# Substitutions in an antibody Fv against a helix-turn-helix protein

Target, a helix-turn-helix DNA binding domain protein from Caudoviricetes: MSTDAARLASLARRDRVITAVEDLLEVGAGLHDVLAAVGRDYGSLRRTLKGAGRLDLMLKLKAMQEADTARLNYALGRQWQA

Starting Fv: VH: EVQLQESGPSLVKPSQTLSLTCSVTGDSVTEEVWSWIRKFPGNKLEYMGYINVDGSTYYHPSLKSRISITRDTSKNQYYLQLNSVTTEDTATYYCASILGPVWGAGTTVTVSS VL: DIVLTQSPATLSVTPGDSVSLSCRASQSVSKLLHWYQQKSHESPRLLIKYATILASGIPSRFSGSGSGTDFTLSINSVETEDFGMYFCQQVSGQPPTFGGGTKLEIK

The largely helical target site includes basic R13 and R16, acidic D23, E26 and D33, nonpolar V17, L24, V27, A37 and V38, and a loop carrying G39 and R40.

Binder residues are marked VH or VL; unmarked residues belong to the target. Numbering runs sequentially along each chain. All structures and binding changes here are computed, not measured.

## Round 1

Problem: What does VL I53→E do to predicted affinity?

Solution: It reduces it sharply. The isoleucine, in CDR-L2, rests against D23 and V27. The variant cannot be placed reliably, but repulsion between glutamate and D23 is a plausible cause.

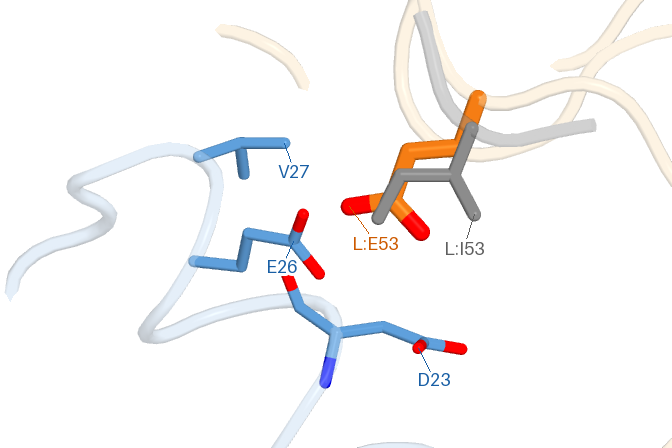
VL I53→E beside D23, E26 and V27, with the old side chain gray, the new one orange and target residues blue. In every panel, a dashed line is a polar contact in that particular model; the text counts only contacts that most of the models share.

## Round 2

Problem: Is VH E31→Y estimated to strengthen, weaken or preserve binding?

Solution: It roughly preserves it, by this estimate. Tyrosine keeps this CDR-H1 position against R13 but loses the backbone hydrogen bond to R40. The negative charge seems dispensable. The working design stays unchanged.

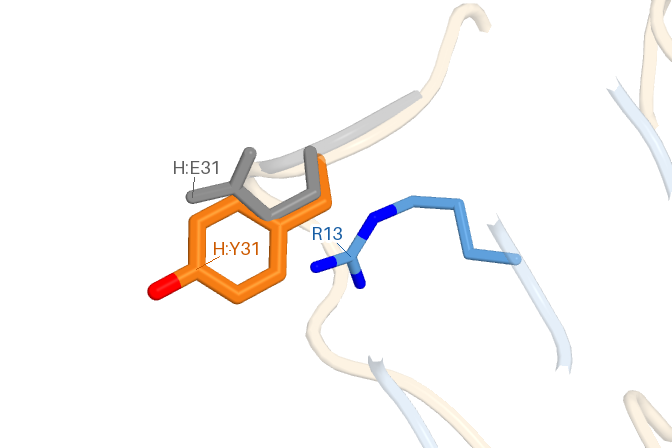
VH E31→Y beside R13.

## Round 3

Problem: Does VL I53→T weaken or strengthen modelled binding?

Solution: It weakens it greatly, and no dependable pose emerges. Threonine is uncharged, which suggests that isoleucine's nonpolar bulk against D23 and V27 matters in itself.

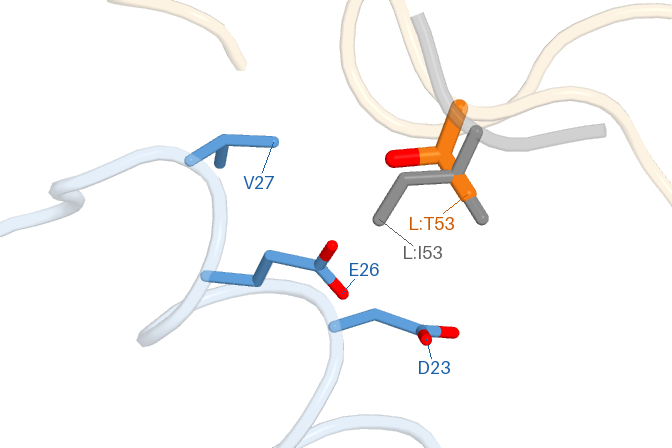
VL I53→T beside D23, E26 and V27.

## Round 4

Problem: Is VL L32→Y with VL Y50→R an improvement over the working design?

Solution: No, it is a large predicted step backward. Originally VL L32 meets D33, while VL Y50 covers D23, L24, V27 and A37. Arginine may suit that mostly nonpolar patch poorly, but the variant's placement is uncertain and neither substitution is isolated.

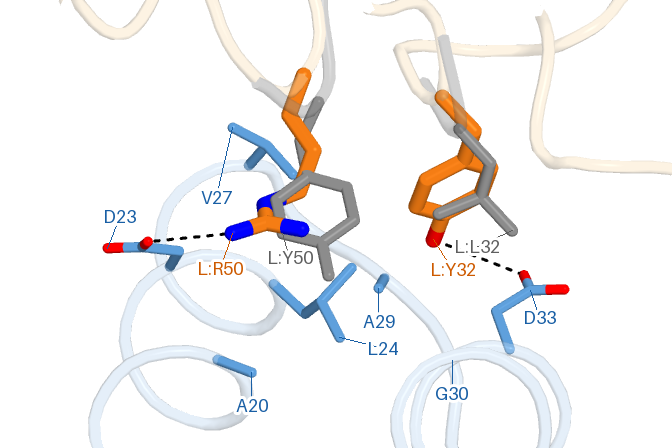
VL L32→Y and VL Y50→R near D23, L24, V27 and D33.

## Round 5

Problem: Is the computed effect of VH L99→K on affinity positive, negative or null?

Solution: Strongly negative. This CDR-H3 leucine nestles against R16, V17 and V38. Lysine yields no trustworthy pose; a positive charge probably fits badly between an arginine and two valines.

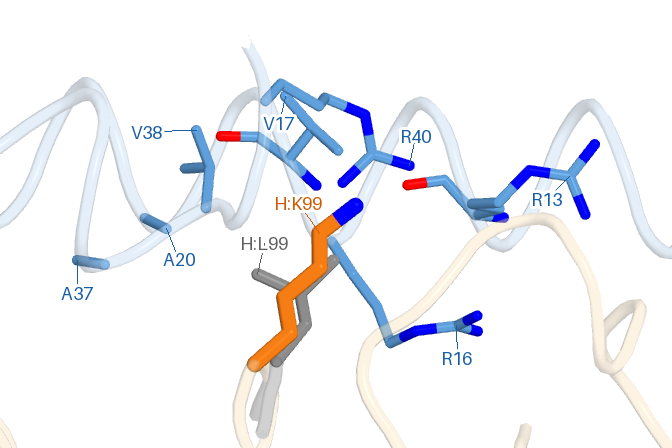
VH L99→K laid onto the earlier design's pose, near R16, V17 and V38.

## Round 6

Problem: Can VH V53→I be made without losing binding?

Solution: Yes, binding is predicted to improve. Valine at this CDR-H2 position has no lasting target contact, whereas isoleucine leans on R40, apparently thanks to its extra carbon. It joins the working design.

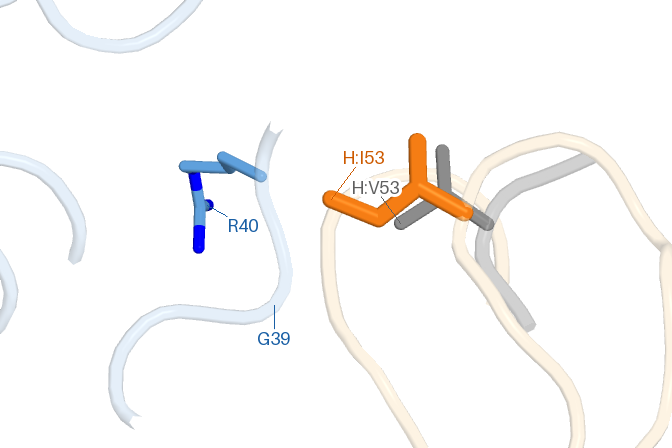
VH V53→I beside G39 and R40.

## Round 7

Problem: What does VL Y50→L do to predicted affinity?

Solution: It raises it, and leucine is kept. Both side chains touch D23, L24 and V27, so the contacts alone do not explain the gain. A compact aliphatic group may fit this surface better than the ring.

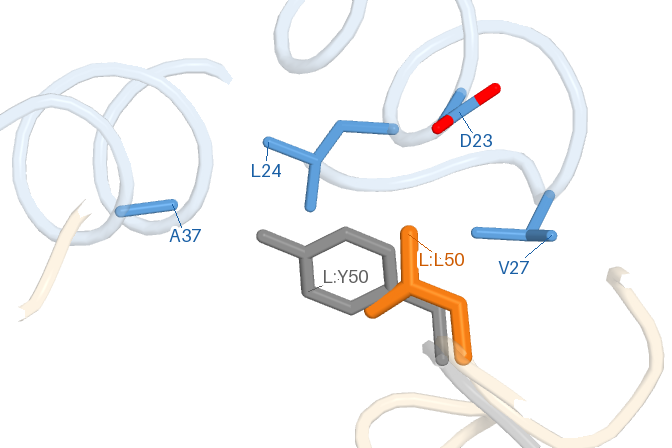
VL Y50→L beside D23, L24, V27 and A37.

## Round 8

Problem: Do VH E31→D and VH I53→V together strengthen, weaken or preserve binding?

Solution: They weaken it, by this estimate. Aspartate adds a salt bridge to R13, but valine gives up the packing against R40, and VH E32 loses its bridge to that arginine. Undoing round 6 is a likely contributor.

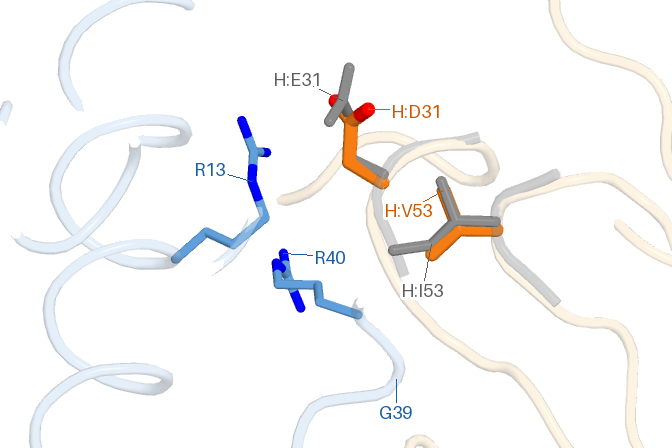
VH E31→D and VH I53→V near R13, G39 and R40.

## Round 9

Problem: Does VH V33→G weaken or strengthen modelled binding?

Solution: It weakens it. Valine's contact with G39 disappears, as does the salt bridge from VH E32 to R40. Glycine leaves a gap and may also loosen CDR-H1.

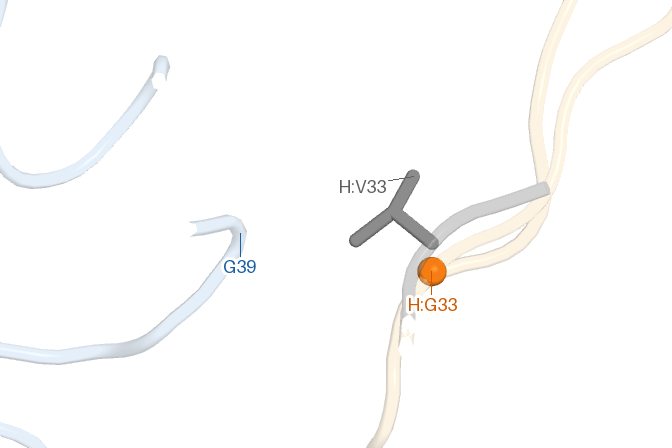
VH V33→G beside G39.

## Round 10

Problem: Does VH E32→N with VL I53→H improve on the working design?

Solution: No, predicted binding falls steeply. The pair removes a charge that bridges R13, R16 and R40, along with the isoleucine against D23 and V27. Either loss could matter, and the model settles on no reliable arrangement.

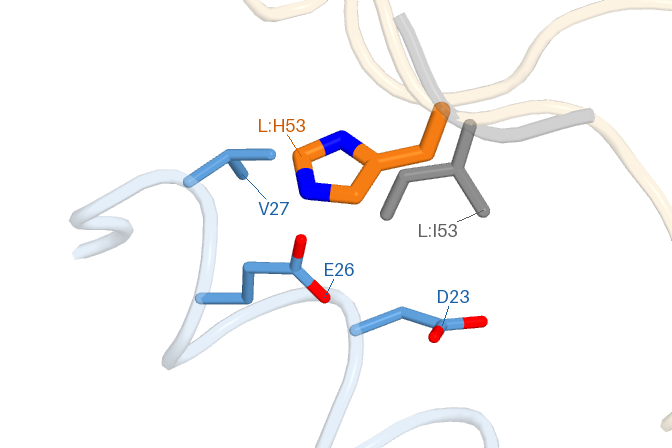
VL I53→H laid onto the earlier design's pose, near D23, E26 and V27.

## Round 11

Problem: Is the computed effect of VH E31→M with VH V33→Q positive, negative or null?

Solution: Positive, and both are carried forward. Methionine retains the R13 contact and the backbone hydrogen bond to R40. Glutamine still touches G39 and adds a hydrogen bond to its backbone. Elsewhere, VL I53 reaches E26 and VH E32 loses its bridge to R16. The new hydrogen bond may help, but credit cannot be divided.

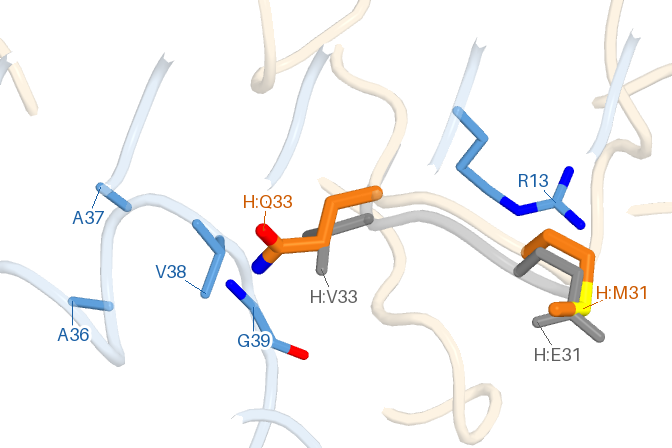
VH E31→M and VH V33→Q near R13, V38 and G39.

## Round 12

Problem: Can VL I53→T be made in this updated design without losing binding?

Solution: No, binding is expected to drop. Isoleucine lies against D23, E26 and V27, while threonine only grazes D23 and V27. New packing between VL K49 and D23 apparently fails to compensate.

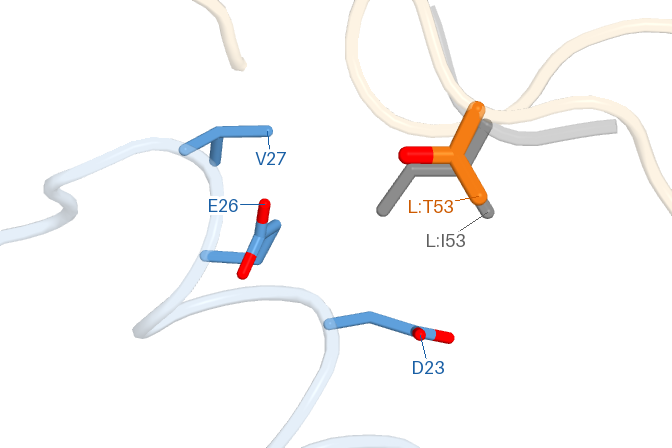
VL I53→T beside D23, E26 and V27.

## Round 13

Problem: What do VH D27→G and VL L32→F do to predicted affinity?

Solution: They reduce it sharply. Glycine forfeits aspartate's salt bridges to R13 and R16, and CDR-H1 also loses its polar links to G39 and R40. These losses seem to outweigh the gains: phenylalanine adds L24 and A29 to the D33 contact, and VH V2 and VH E32 engage R16. Neither substitution is tested alone.

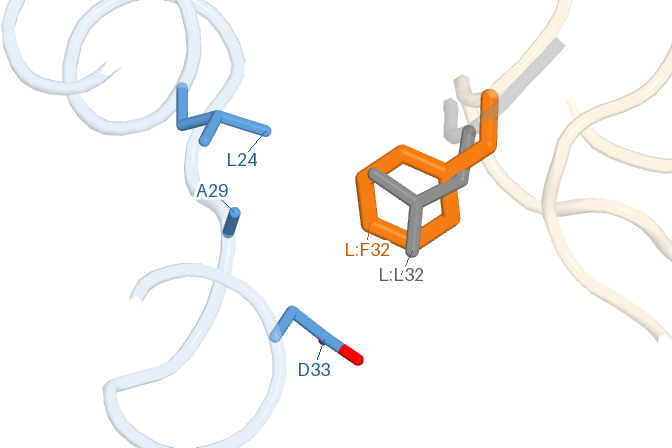
VL L32→F beside L24, A29 and D33.

## Round 14

Problem: Do VH I98→K and VL P96→E strengthen, weaken or preserve binding?

Solution: They strengthen it, by this estimate, and both are kept. VH I98 only brushes A37, and neither VL P96 nor the new residues contact the target steadily, so the interface offers no explanation. The opposite charges might stabilize CDR-H3 against CDR-L3, but that is conjecture.

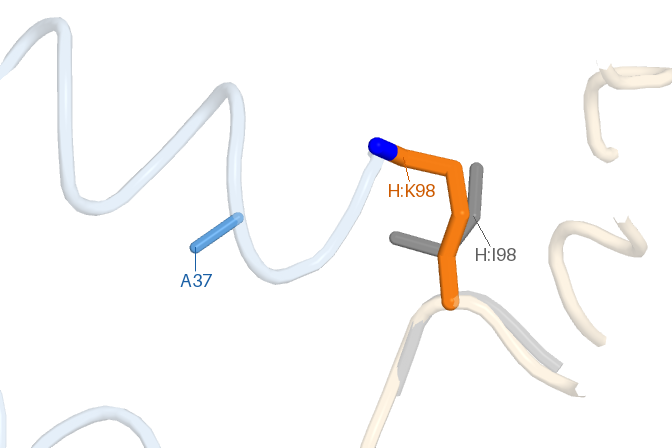
VH I98→K near A37.

## Round 15

Problem: Does VH E32→R with VH L99→Q weaken or strengthen modelled binding?

Solution: It weakens it greatly. Arginine loses the R40 salt bridge and brings positive charge close to R16. Glutamine trades leucine's packing against R16, V17 and V38 for a hydrogen bond to the A37 backbone. VH M31 and VH I53 also lose their hold on R40. Both substitutions plausibly hurt.

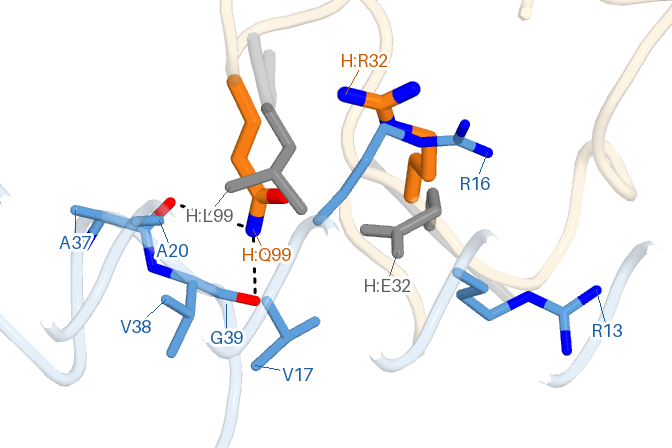
VH E32→R and VH L99→Q near R13, R16, V17, A37 and V38.

## Round 16

Problem: Is VL K49→N with VL I53→V an improvement over the working design?

Solution: No, it is a predicted step backward. The framework lysine's salt bridge to D23 becomes a hydrogen bond, while valine loses E26 and merely skims D23 and V27. Lost charge pairing, shorter reach or both may be responsible.

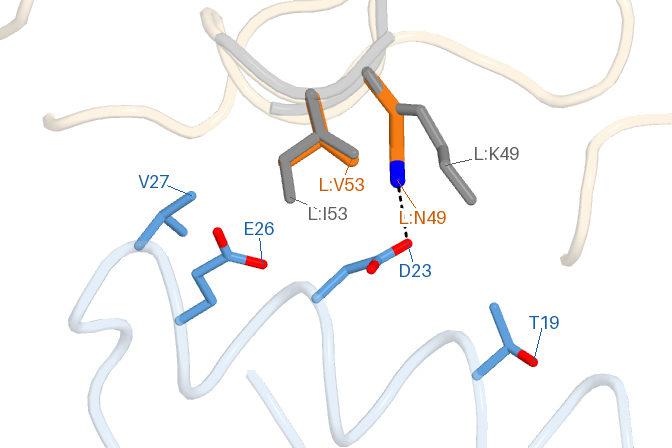
VL K49→N and VL I53→V near T19, D23, E26 and V27.

## Round 17

Problem: Is the computed effect of VL K31→I on affinity positive, negative or null?

Solution: Strongly negative. Either residue at this CDR-L1 position touches V27, but VL L50 now loses V27, and VH Q33 loses its packing and hydrogen bond with G39. The branched side chain may shift how the whole Fv sits.

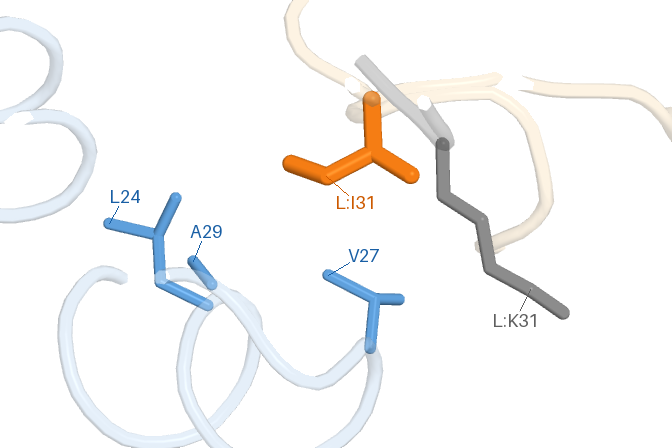
VL K31→I beside L24, V27 and A29.

## What the target wants

The best design comes from round 14 and is predicted to bind far better than the start. It carries VH E31→M, VH V33→Q, VH V53→I, VH I98→K, VL Y50→L and VL P96→E.

Final Fv: VH: EVQLQESGPSLVKPSQTLSLTCSVTGDSVTMEQWSWIRKFPGNKLEYMGYINIDGSTYYHPSLKSRISITRDTSKNQYYLQLNSVTTEDTATYYCASKLGPVWGAGTTVTVSS VL: DIVLTQSPATLSVTPGDSVSLSCRASQSVSKLLHWYQQKSHESPRLLIKLATILASGIPSRFSGSGSGTDFTLSINSVETEDFGMYFCQQVSGQPETFGGGTKLEIK

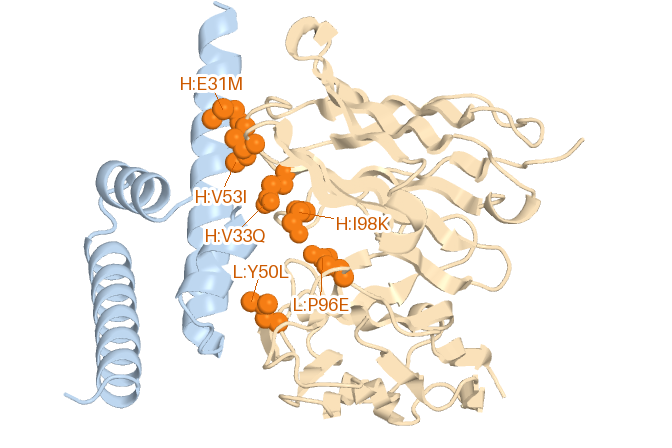
The final complex, with the target pale blue, the binder pale orange and side chains that differ from the start as orange spheres.

The predictions favor acidic VH D27 and VH E32 facing the target's arginines, and basic VL K49 facing D23, although each is changed only in a pair. They favor aliphatic packing from VH L99 against V17 and V38, VH I53 against R40, and VL L50 and VL I53 around D23 and V27. VH Q33, which hydrogen-bonds to G39, is favored together with VH M31, as is the VH K98 and VL E96 pair outside the contact surface.

They disfavor smaller or polar replacements for VL I53, lysine at VH 99, glycine at VH 33 and isoleucine in place of VL K31. Preserving contact with the G39–R40 loop also looks worthwhile, since several predicted setbacks loosen it.